Engineer: The target is a DUF1499 domain-containing protein from Gammaproteobacteria, with this sequence: MTWPLLRACLIVLLSCAATKTMADERLKPCPESPNCVSSLASGDEHRIAPMSYGGDRATARLRLLAVLSQFENTEIIEDTERYLRVTVTSAVLRFIDDVTFFFDDEKALIQMRSASRSGYYDFGANRRRLEGIRQLYEQQ

The starting design is a 76-residue minibinder: DEEEELEELLVQAEILLKKIFSIEDDEDEEEKRQFAITFLRLLSILLEGDIDKEEAIKEMKKFIKPLEEFIEKKKR

The predicted pose of the binder on its target:
């Protein structure tokens, strides 16, 4: 019977894909171009402060989701216990920015990154977006 | 005034982009494309009202400098 072998192959394939992809891609480094900000970046051009959370991660995650729901042209494309990824699309020409949040329980921080998919410079759009999100998040 | 200064910077950026695209150098086509895409993003930001004129002037000067440096590098 081939069922045990098929099940084992599926489990192995799923395990390999999940472990490598999740570990490597949570918050990618910013490229050199000045259209990316990250709380994990060291250079002033790219650095932005993370957000702090008190209480538990689940409460912080729901609070952040509520903040994100207030923004137009925002689509959540990945949502796990520790990780949120959204896209933000500009109204006129449909430029896409990727916004990523990682809940770092050891530090009680929400690490965050916002980066443009295209172009060389974003005229501060990614930084303005994350600071706007912080303002709403901390206001609650 | 700020309206006049912003218009002058937009004209300057257009002139620099036209000059960049007149340079015959196939190895730099991607960099030229990124400059044009970035200019389109600026226009989108202005049309959407995302920043005021004072901020737009400040950000425009940051965009123009790399355009000038690209042209100067190609003169050598």
């Amino acid at each position: 019977m081939t069922w045990p072998l098929l099940r084992a192959c599926l489990i192995v394939l799923l395990s390999c894909a999940a472990t490598k992809t999740m570990a490597d891609e949570r918050l990618k480094p910013c490229p050199e171009s000045p259209n990316c900000v990250s709380s994990l970046a060291s250079g002033d051009e790219h650095r932005i402060a993370p957000m702090s959370y008190g209480g538990d991660r689940a409460t912080a995650r729901l609070r952040l989701l509520a903040v994100l729901s207030q923004f137009e042209n925002t689509e959540i494309i990945e949502d796990t216990e520790r990780y949120l990824r959204v896209t933000v699309t500009s109204a006129v020409l449909r430029f896409i920015d990727d916004v990523t949040f990682f809940f770092d329980d050891e530090k009680a921080l929400i690490q965050m990154r916002s980066a443009s998919r295209s172009g060389y410079y974003d005229f501060g759009a990614n930084r303005r977006r994350l600071e706007g999100i912080r303002q709403l998040y901390e206001q609650q | 005034d700020e309206e006049e200064e912003l218009e002058e910077l937009l004209v300057q950026a257009e002139i620099l982009l036209k000059k960049i695209f007149s340079i015959e150098d196939d190895e730099d086509e991607e960099e030229k494309r990124q400059f044009a895409i970035t200019f389109l993003r600026l226009l989108s930001i202005l049309l959407e009202g995302d920043i005021d004129k004072e901020e737009a002037i400040k950000e425009m000067k940051k965009f123009i400098k790399p355009l000038e440096e690209f042209i100067e590098k190609k003169k050598r």

Where does it sit?

Analyst: Its second and third helices cover the target's loop from S118 to G124, which includes the aromatic residues Y120, Y121 and F123. The site extends to S90 through L93, the strand residues F95, D97 and S116, and the helical A125, R128 and R129. Target residues in this discussion are all numbered 90 or above, and lower numbers belong to the binder. Every structure and outcome here is computed, and none is measured in an assay.

Engineer: Take F35H. In the starting design, F35 lies in helix 2 with no consistent target contact. Does the mutation reduce binding?

Analyst: Yes, it reduces predicted binding, so the starting design remains the current lead. Histidine makes no consistent contact either, which leaves the loss unexplained by the interface.

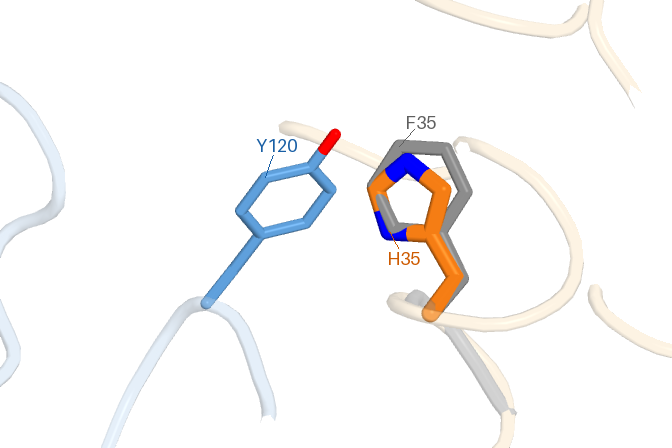
F35H near target Y120, with the old side chain in gray, the new one in orange and the target in blue. Only one of the repeated predictions is pictured each time, with dashes for its possible hydrogen bonds; the text follows the consensus of the predictions, so the two can differ.

Engineer: E59, in helix 3, hydrogen-bonds to the target's Y121 and rests against Y121 and F123. Weaker or stronger with E59R?

Analyst: Much weaker, by prediction, and the binder can't be placed with confidence. Arginine is longer, reverses the charge and cannot accept a hydrogen bond as glutamate does. It may also be repelled by the target's nearby R128.

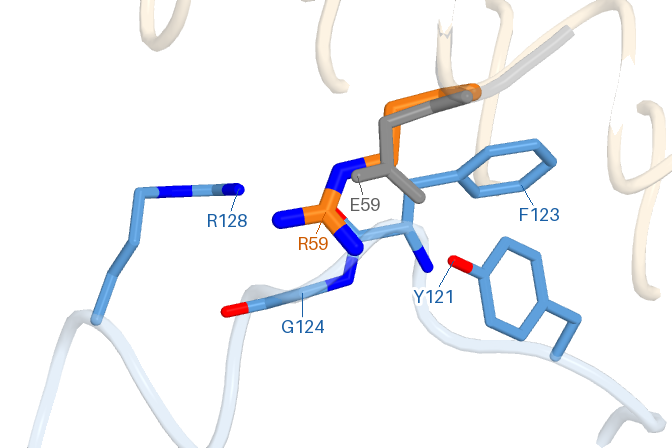
E59R overlaid on the lead's pose, with target Y121, F123, G124 and R128.

Engineer: K53, early in helix 3, has no regular contact with the target. Does K53P make the association less stable?

Analyst: No, the modelled association becomes more stable, and this variant becomes the current lead. Proline stays off the target too, but E48 now touches S90, and the D50 backbone hydrogen-bonds to R128. Proline often suits the first turn of a helix, so it may steady the preceding loop.

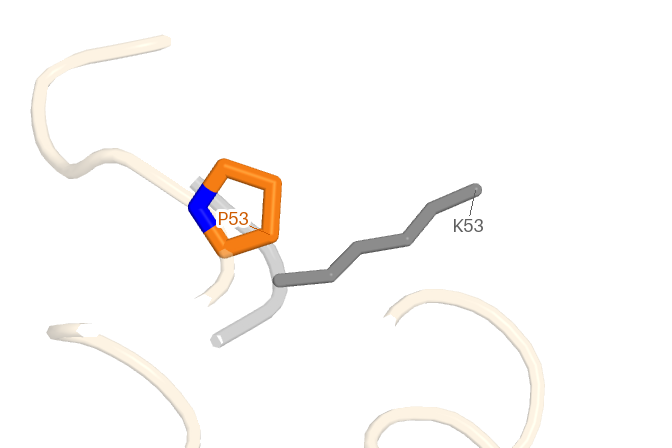
K53P, with no target residue close enough to draw.

Engineer: F70, further along helix 3, is also off the interface. I need a binder at least as good as the current lead. Does F70L clear that bar?

Analyst: Yes, it is predicted to match it, though the lead stays unchanged. Leucine also stays clear of the target, and probably preserves enough hydrophobic character.

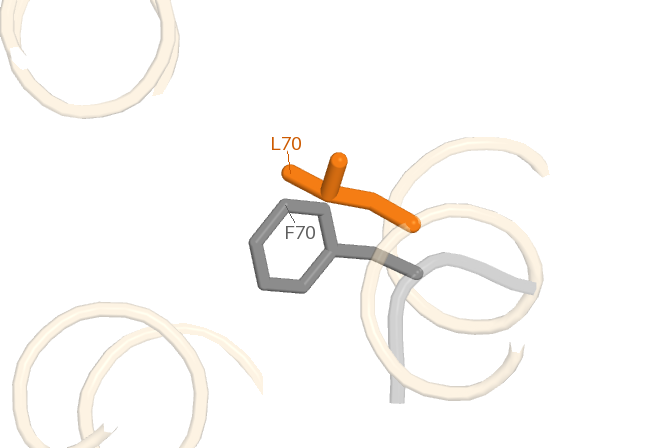
F70L, with no target residue in drawing range.

Engineer: T38, in helix 2, hydrogen-bonds to the Y120 backbone and leans on Y121 and F123. Does T38S reduce binding?

Analyst: No, predicted binding increases, and T38S joins K53P in the lead. Serine hydrogen-bonds to the backbones of both Y120 and Y121 and still touches Y121, while F63 gains contact with that tyrosine. Dropping the methyl group may let the hydroxyl sit better against the loop.

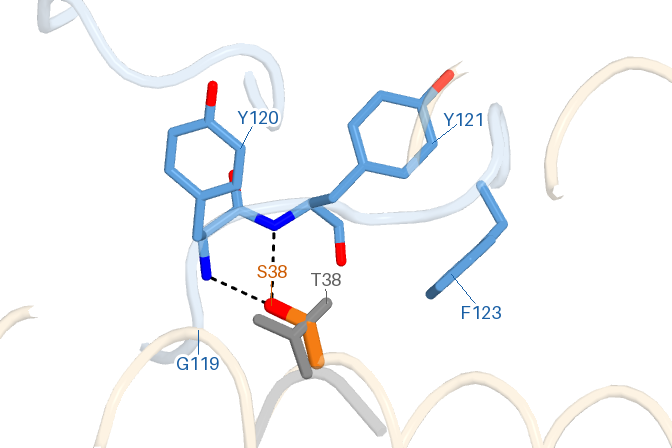
T38S beside target G119, Y120, Y121 and F123.

Engineer: I51, in the loop before helix 3, touches R128, and F63 lies against Y121 and F123. Weaker or stronger with I51A and F63M together?

Analyst: Far weaker in the prediction. Both replacements keep those partners, S38 reaches F123, and D50 gains a salt bridge to R128. But F35 loses a contact it has in the lead with Y120, E59 loses its hydrogen bond to Y121, and K62 leaves Y121. Less hydrophobic bulk may loosen the fit around the tyrosines, though I can't say which mutation is responsible.

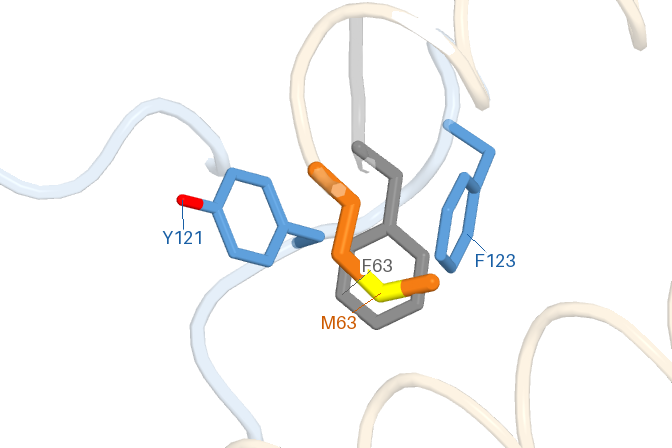
F63M beside target Y121 and F123.

Engineer: I45 touches F123. E48 lies against A91 and V92 and hydrogen-bonds to their backbones, and E55 forms a salt bridge with R128. Does combining I45F, E48D and E55D make the association less stable?

Analyst: Yes, the computed association is much less stable. F45 touches F123 and A125, but D48 only grazes V92, and D55 only grazes R128. Despite new contacts from Q34 and S38, the R41 contact with D122, the S44 contact with F95 and the D50 bond to R128 all go. The aspartates may be too short, or the phenylalanine may push the helix away.

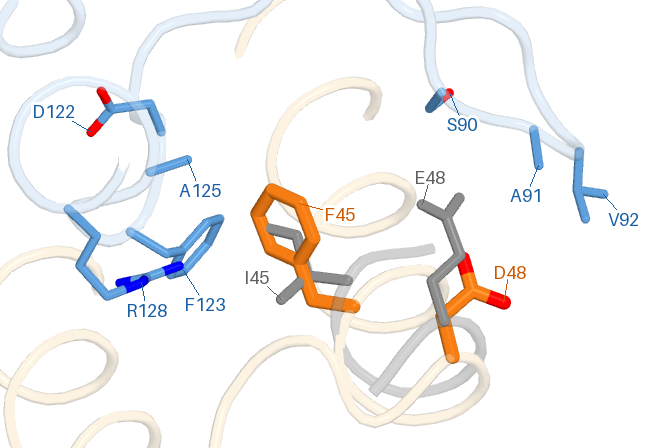
I45F and E48D among target S90, A91, V92, D122, F123, A125 and R128.

Engineer: E29, early in helix 2, doesn't engage the target. Is E29K at least as good as the current lead?

Analyst: Yes, it is expected to be level, and it isn't carried forward. Lysine doesn't engage the target either, which probably explains why reversing the charge matters so little.

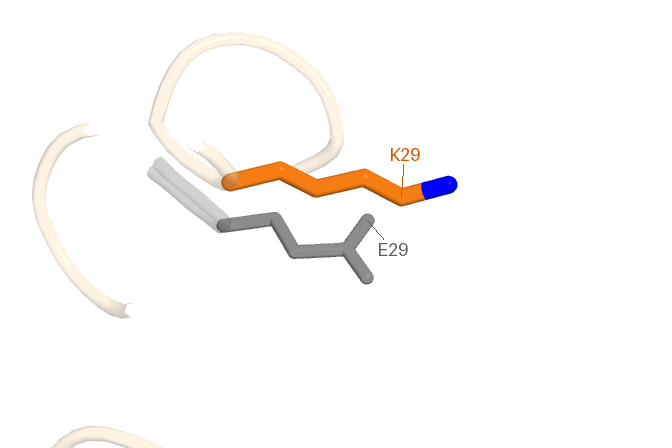
E29K, with no target residue near enough to show.

Engineer: Q34 touches G119 and hydrogen-bonds to its backbone. S38 bonds to the Y120 and Y121 backbones, and E48 to those of A91 and V92. Do Q34Y, S38D and E48D together reduce binding?

Analyst: No, predicted binding holds, and the lead stays. Y34 gives up the hydrogen bond but covers G119 and Y120. D38 keeps both backbone bonds and touches all three aromatics of the loop, while D48 bonds only to A91. L40 gains a contact, and F35, I37 and F63 each lose one. Gains and losses may cancel, but E48D is evidently tolerable in some company.

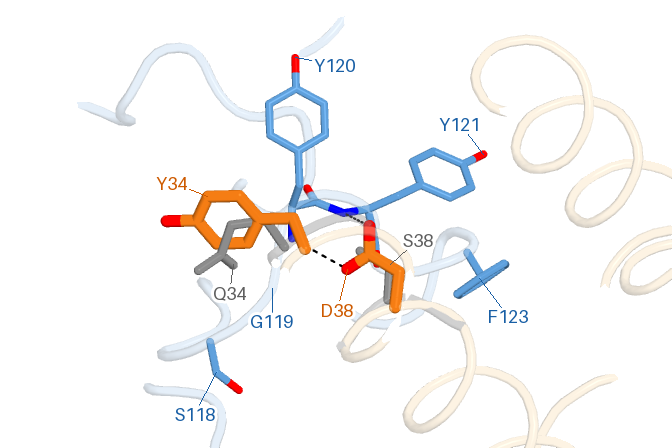
S38D and Q34Y beside target S118, G119, Y120, Y121 and F123.

Engineer: In the current lead, F35 rests against Y120. Weaker or stronger with F35H in this setting?

Analyst: Weaker, the prediction says. Histidine doesn't maintain that contact, and P66 also loses Y120, although L47 gains V92. The larger, nonpolar ring may suit the tyrosine better. But histidine also fares worse in the starting design, which lacks the contact, so an effect within the binder is possible.

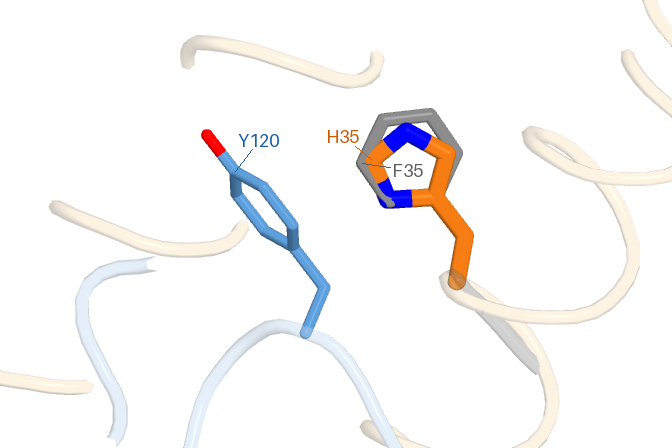
F35H next to target Y120.

Engineer: E48 bonds to the A91 and V92 backbones, the D50 backbone bonds to R128, and E59 bonds to Y121. Is the association less stable with E48Y, D50L and E59D?

Analyst: Yes, it is predicted to be far less stable, with no reliable binding arrangement. Tyrosine removes a carboxylate suited to backbone NH groups, leucine removes negative charge near R128, and aspartate shortens the reach toward Y121. Any of these could contribute.

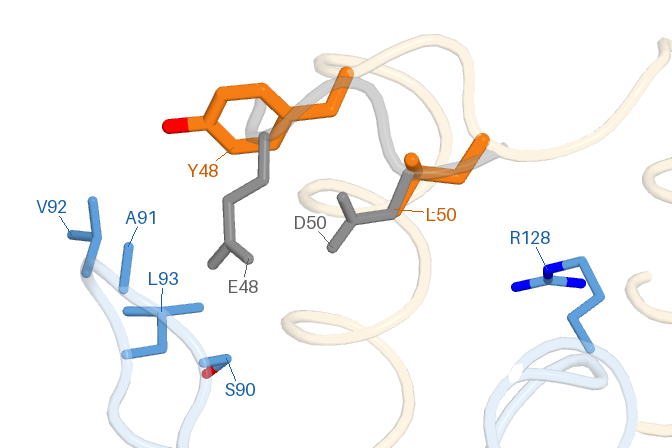
E48Y and D50L with target S90, A91, V92, L93 and R128.

Engineer: Q34 and S38 both hydrogen-bond to the backbone between G119 and Y121. Does a variant with Q34T and S38W at least match the current lead?

Analyst: No, it falls far short in the prediction, and its position on the target is uncertain. Threonine, serine and aspartate at 38 are all small hydrogen-bond acceptors, so tryptophan plausibly crowds the loop. The shorter side chain at 34 could contribute too.

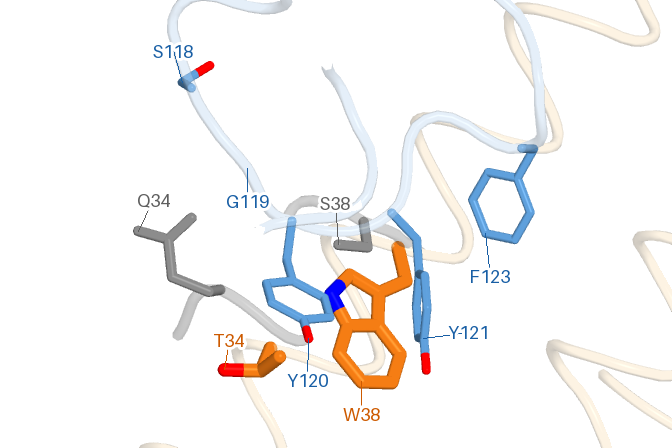
S38W and Q34T with target S118, G119, Y120, Y121 and F123.

Engineer: I45 sits against F123, and P66, within helix 3, against Y120. Do I45L and P66L reduce binding?

Analyst: No, they increase modelled binding, and both enter the lead. L45 keeps F123, while L66 spans Y120 and Y121. Q34 adds contact with Y120, including a bond between their backbones, and S38 reaches F123. R41 loses D122, and D50 loses its bond to R128. Leucine could make helix 3 more regular than proline does while covering more aromatic surface, but neither mutation is tested alone.

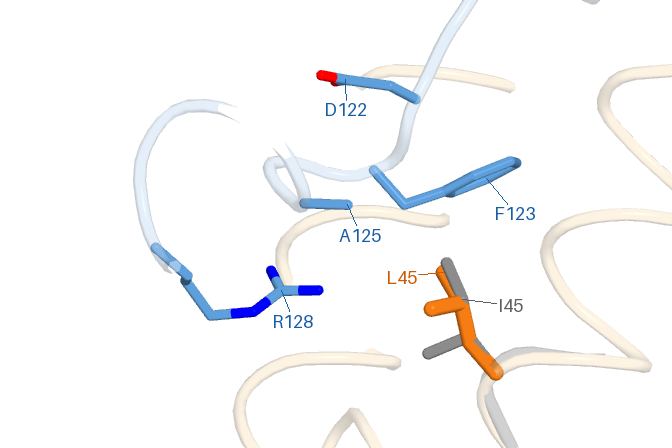
I45L with target D122, F123, A125 and R128.

Engineer: The loop residue D50 now only brushes R128. Weaker or stronger with D50E?

Analyst: Neither, as predicted, so D50 stays. Glutamate keeps the charge and also just brushes R128, so the added length seems to offer nothing.

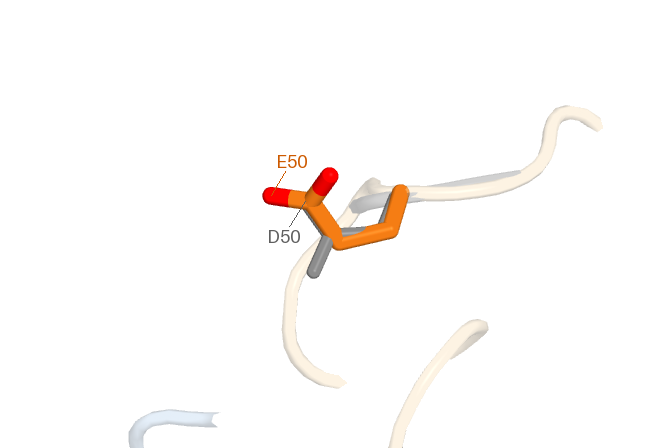
D50E, with no target residue close enough to include.

Engineer: L40, in helix 2, makes glancing contact with L93 and F95. Does L40F make the association less stable?

Analyst: No, computed stability is about the same, and the lead keeps leucine. The ring makes equally marginal contact, suggesting that this position lies at the rim of the hydrophobic patch.

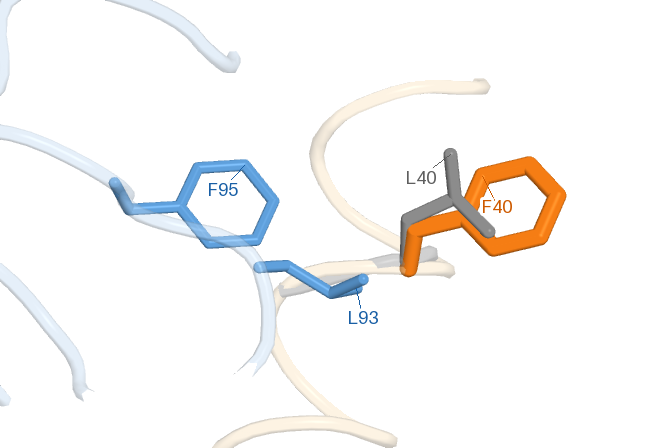
L40F near target L93 and F95.

Engineer: F35 touches Y120, L45 touches F123, and D50 skims R128. With F35L, L45K and D50R, is the binder at least as good as the current lead?

Analyst: No, it is predicted to fall well below, and no dependable complex emerges. Lysine puts a charge where a hydrocarbon meets F123, arginine brings like charge toward R128, and leucine removes a ring beside Y120. These are plausible causes that this variant can't separate.

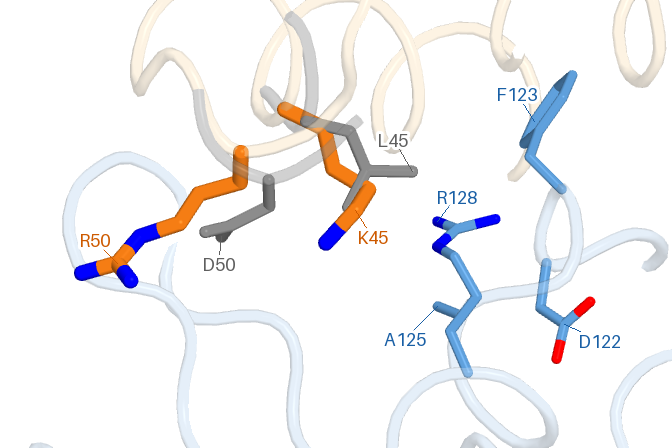
L45K and D50R overlaid on the lead's pose, with target D122, F123, A125 and R128.

Engineer: E24 is in a loop away from the target, L40 grazes L93 and F95, and M60, in helix 3, grazes F123. Do E24A, L40F and M60Q together reduce binding?

Analyst: No, predicted binding rises, and the lead takes all three. A24 stays off the target, and F40 and Q60 remain marginal. Elsewhere R41 gains F123 and L45 gains A125, while E55 loses its salt bridge to R128. A small shift in seating may be responsible. L40F alone is neutral, so the gain seems to need at least one of the others.

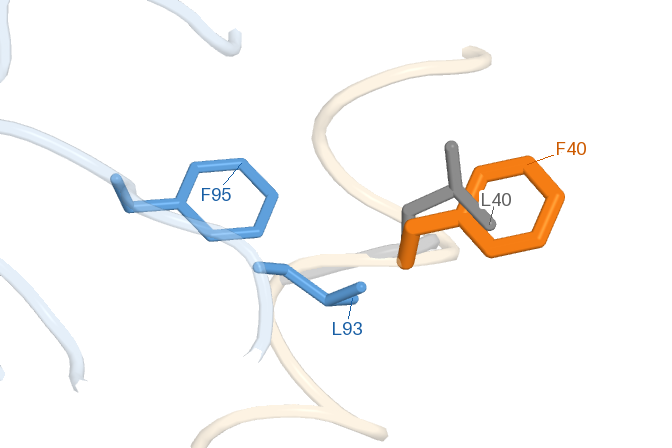
L40F with target L93 and F95.

Engineer: S44 lies against L93 and F95, while K18 in helix 1 and E68 in helix 3 are off the interface. Weaker or stronger with K18E, S44N and E68K?

Analyst: Neither, in the prediction, so the lead stands. N44 keeps both contacts and hydrogen-bonds to S90 and the L93 backbone, while E18 and K68 stay off the target. The new bonds may only repay the cost of taking an amide out of water.

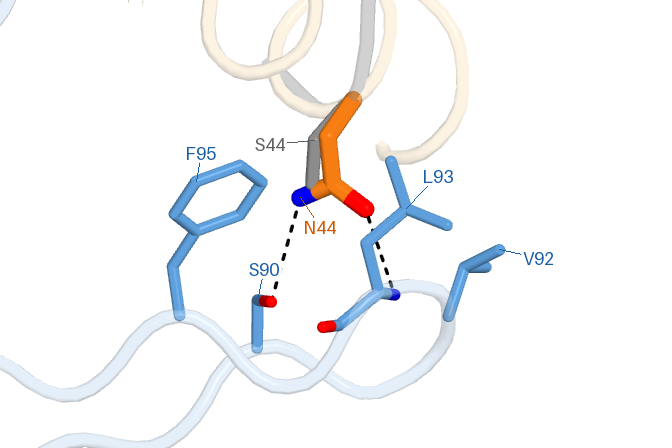
S44N with target S90, V92, L93 and F95.

Engineer: Which design is best overall?

Analyst: The one carrying E24A, T38S, L40F, I45L, K53P, M60Q and P66L. Its interface is confidently modelled, and it is predicted to bind far better than the starting design. Its sequence is: DEEEELEELLVQAEILLKKIFSIADDEDEEEKRQFAISFFRLLSLLLEGDIDPEEAIKEQKKFIKLLEEFIEKKKR

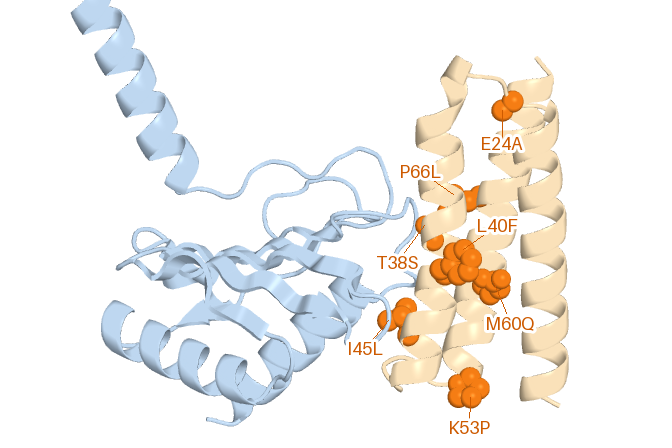
The final complex, with the target in pale blue, the binder in pale orange and the side chains that differ from the start as orange spheres.

Engineer: So what does this target want from a binder?

Analyst: The predictions favor hydrophobic cover for the target's Y120, Y121 and F123, supplied by the binder's F35, L42, L45, F63 and L66. They also favor hydrogen bonds to exposed loop backbone, from Q34 at G119, from a small acceptor at 38, best seen with serine, and from E48 at A91 and V92. Glutamate at 59 suits Y121.

I37 and S44 cover the region around F95, I51 meets R128, and R41 pairs with D97 and S116, although R41 itself is never varied. Away from the interface, proline is favored at 53, near the start of helix 3.

The predictions argue against arginine at 59 and histidine at 35. Bulk at 38, positive charge at 45 or 50, and trimming 51 and 63 are also suspect, though that evidence comes from combined mutations. Extra polar contacts alone don't ensure better predicted binding, and the best design does without the earlier salt bridge to R128.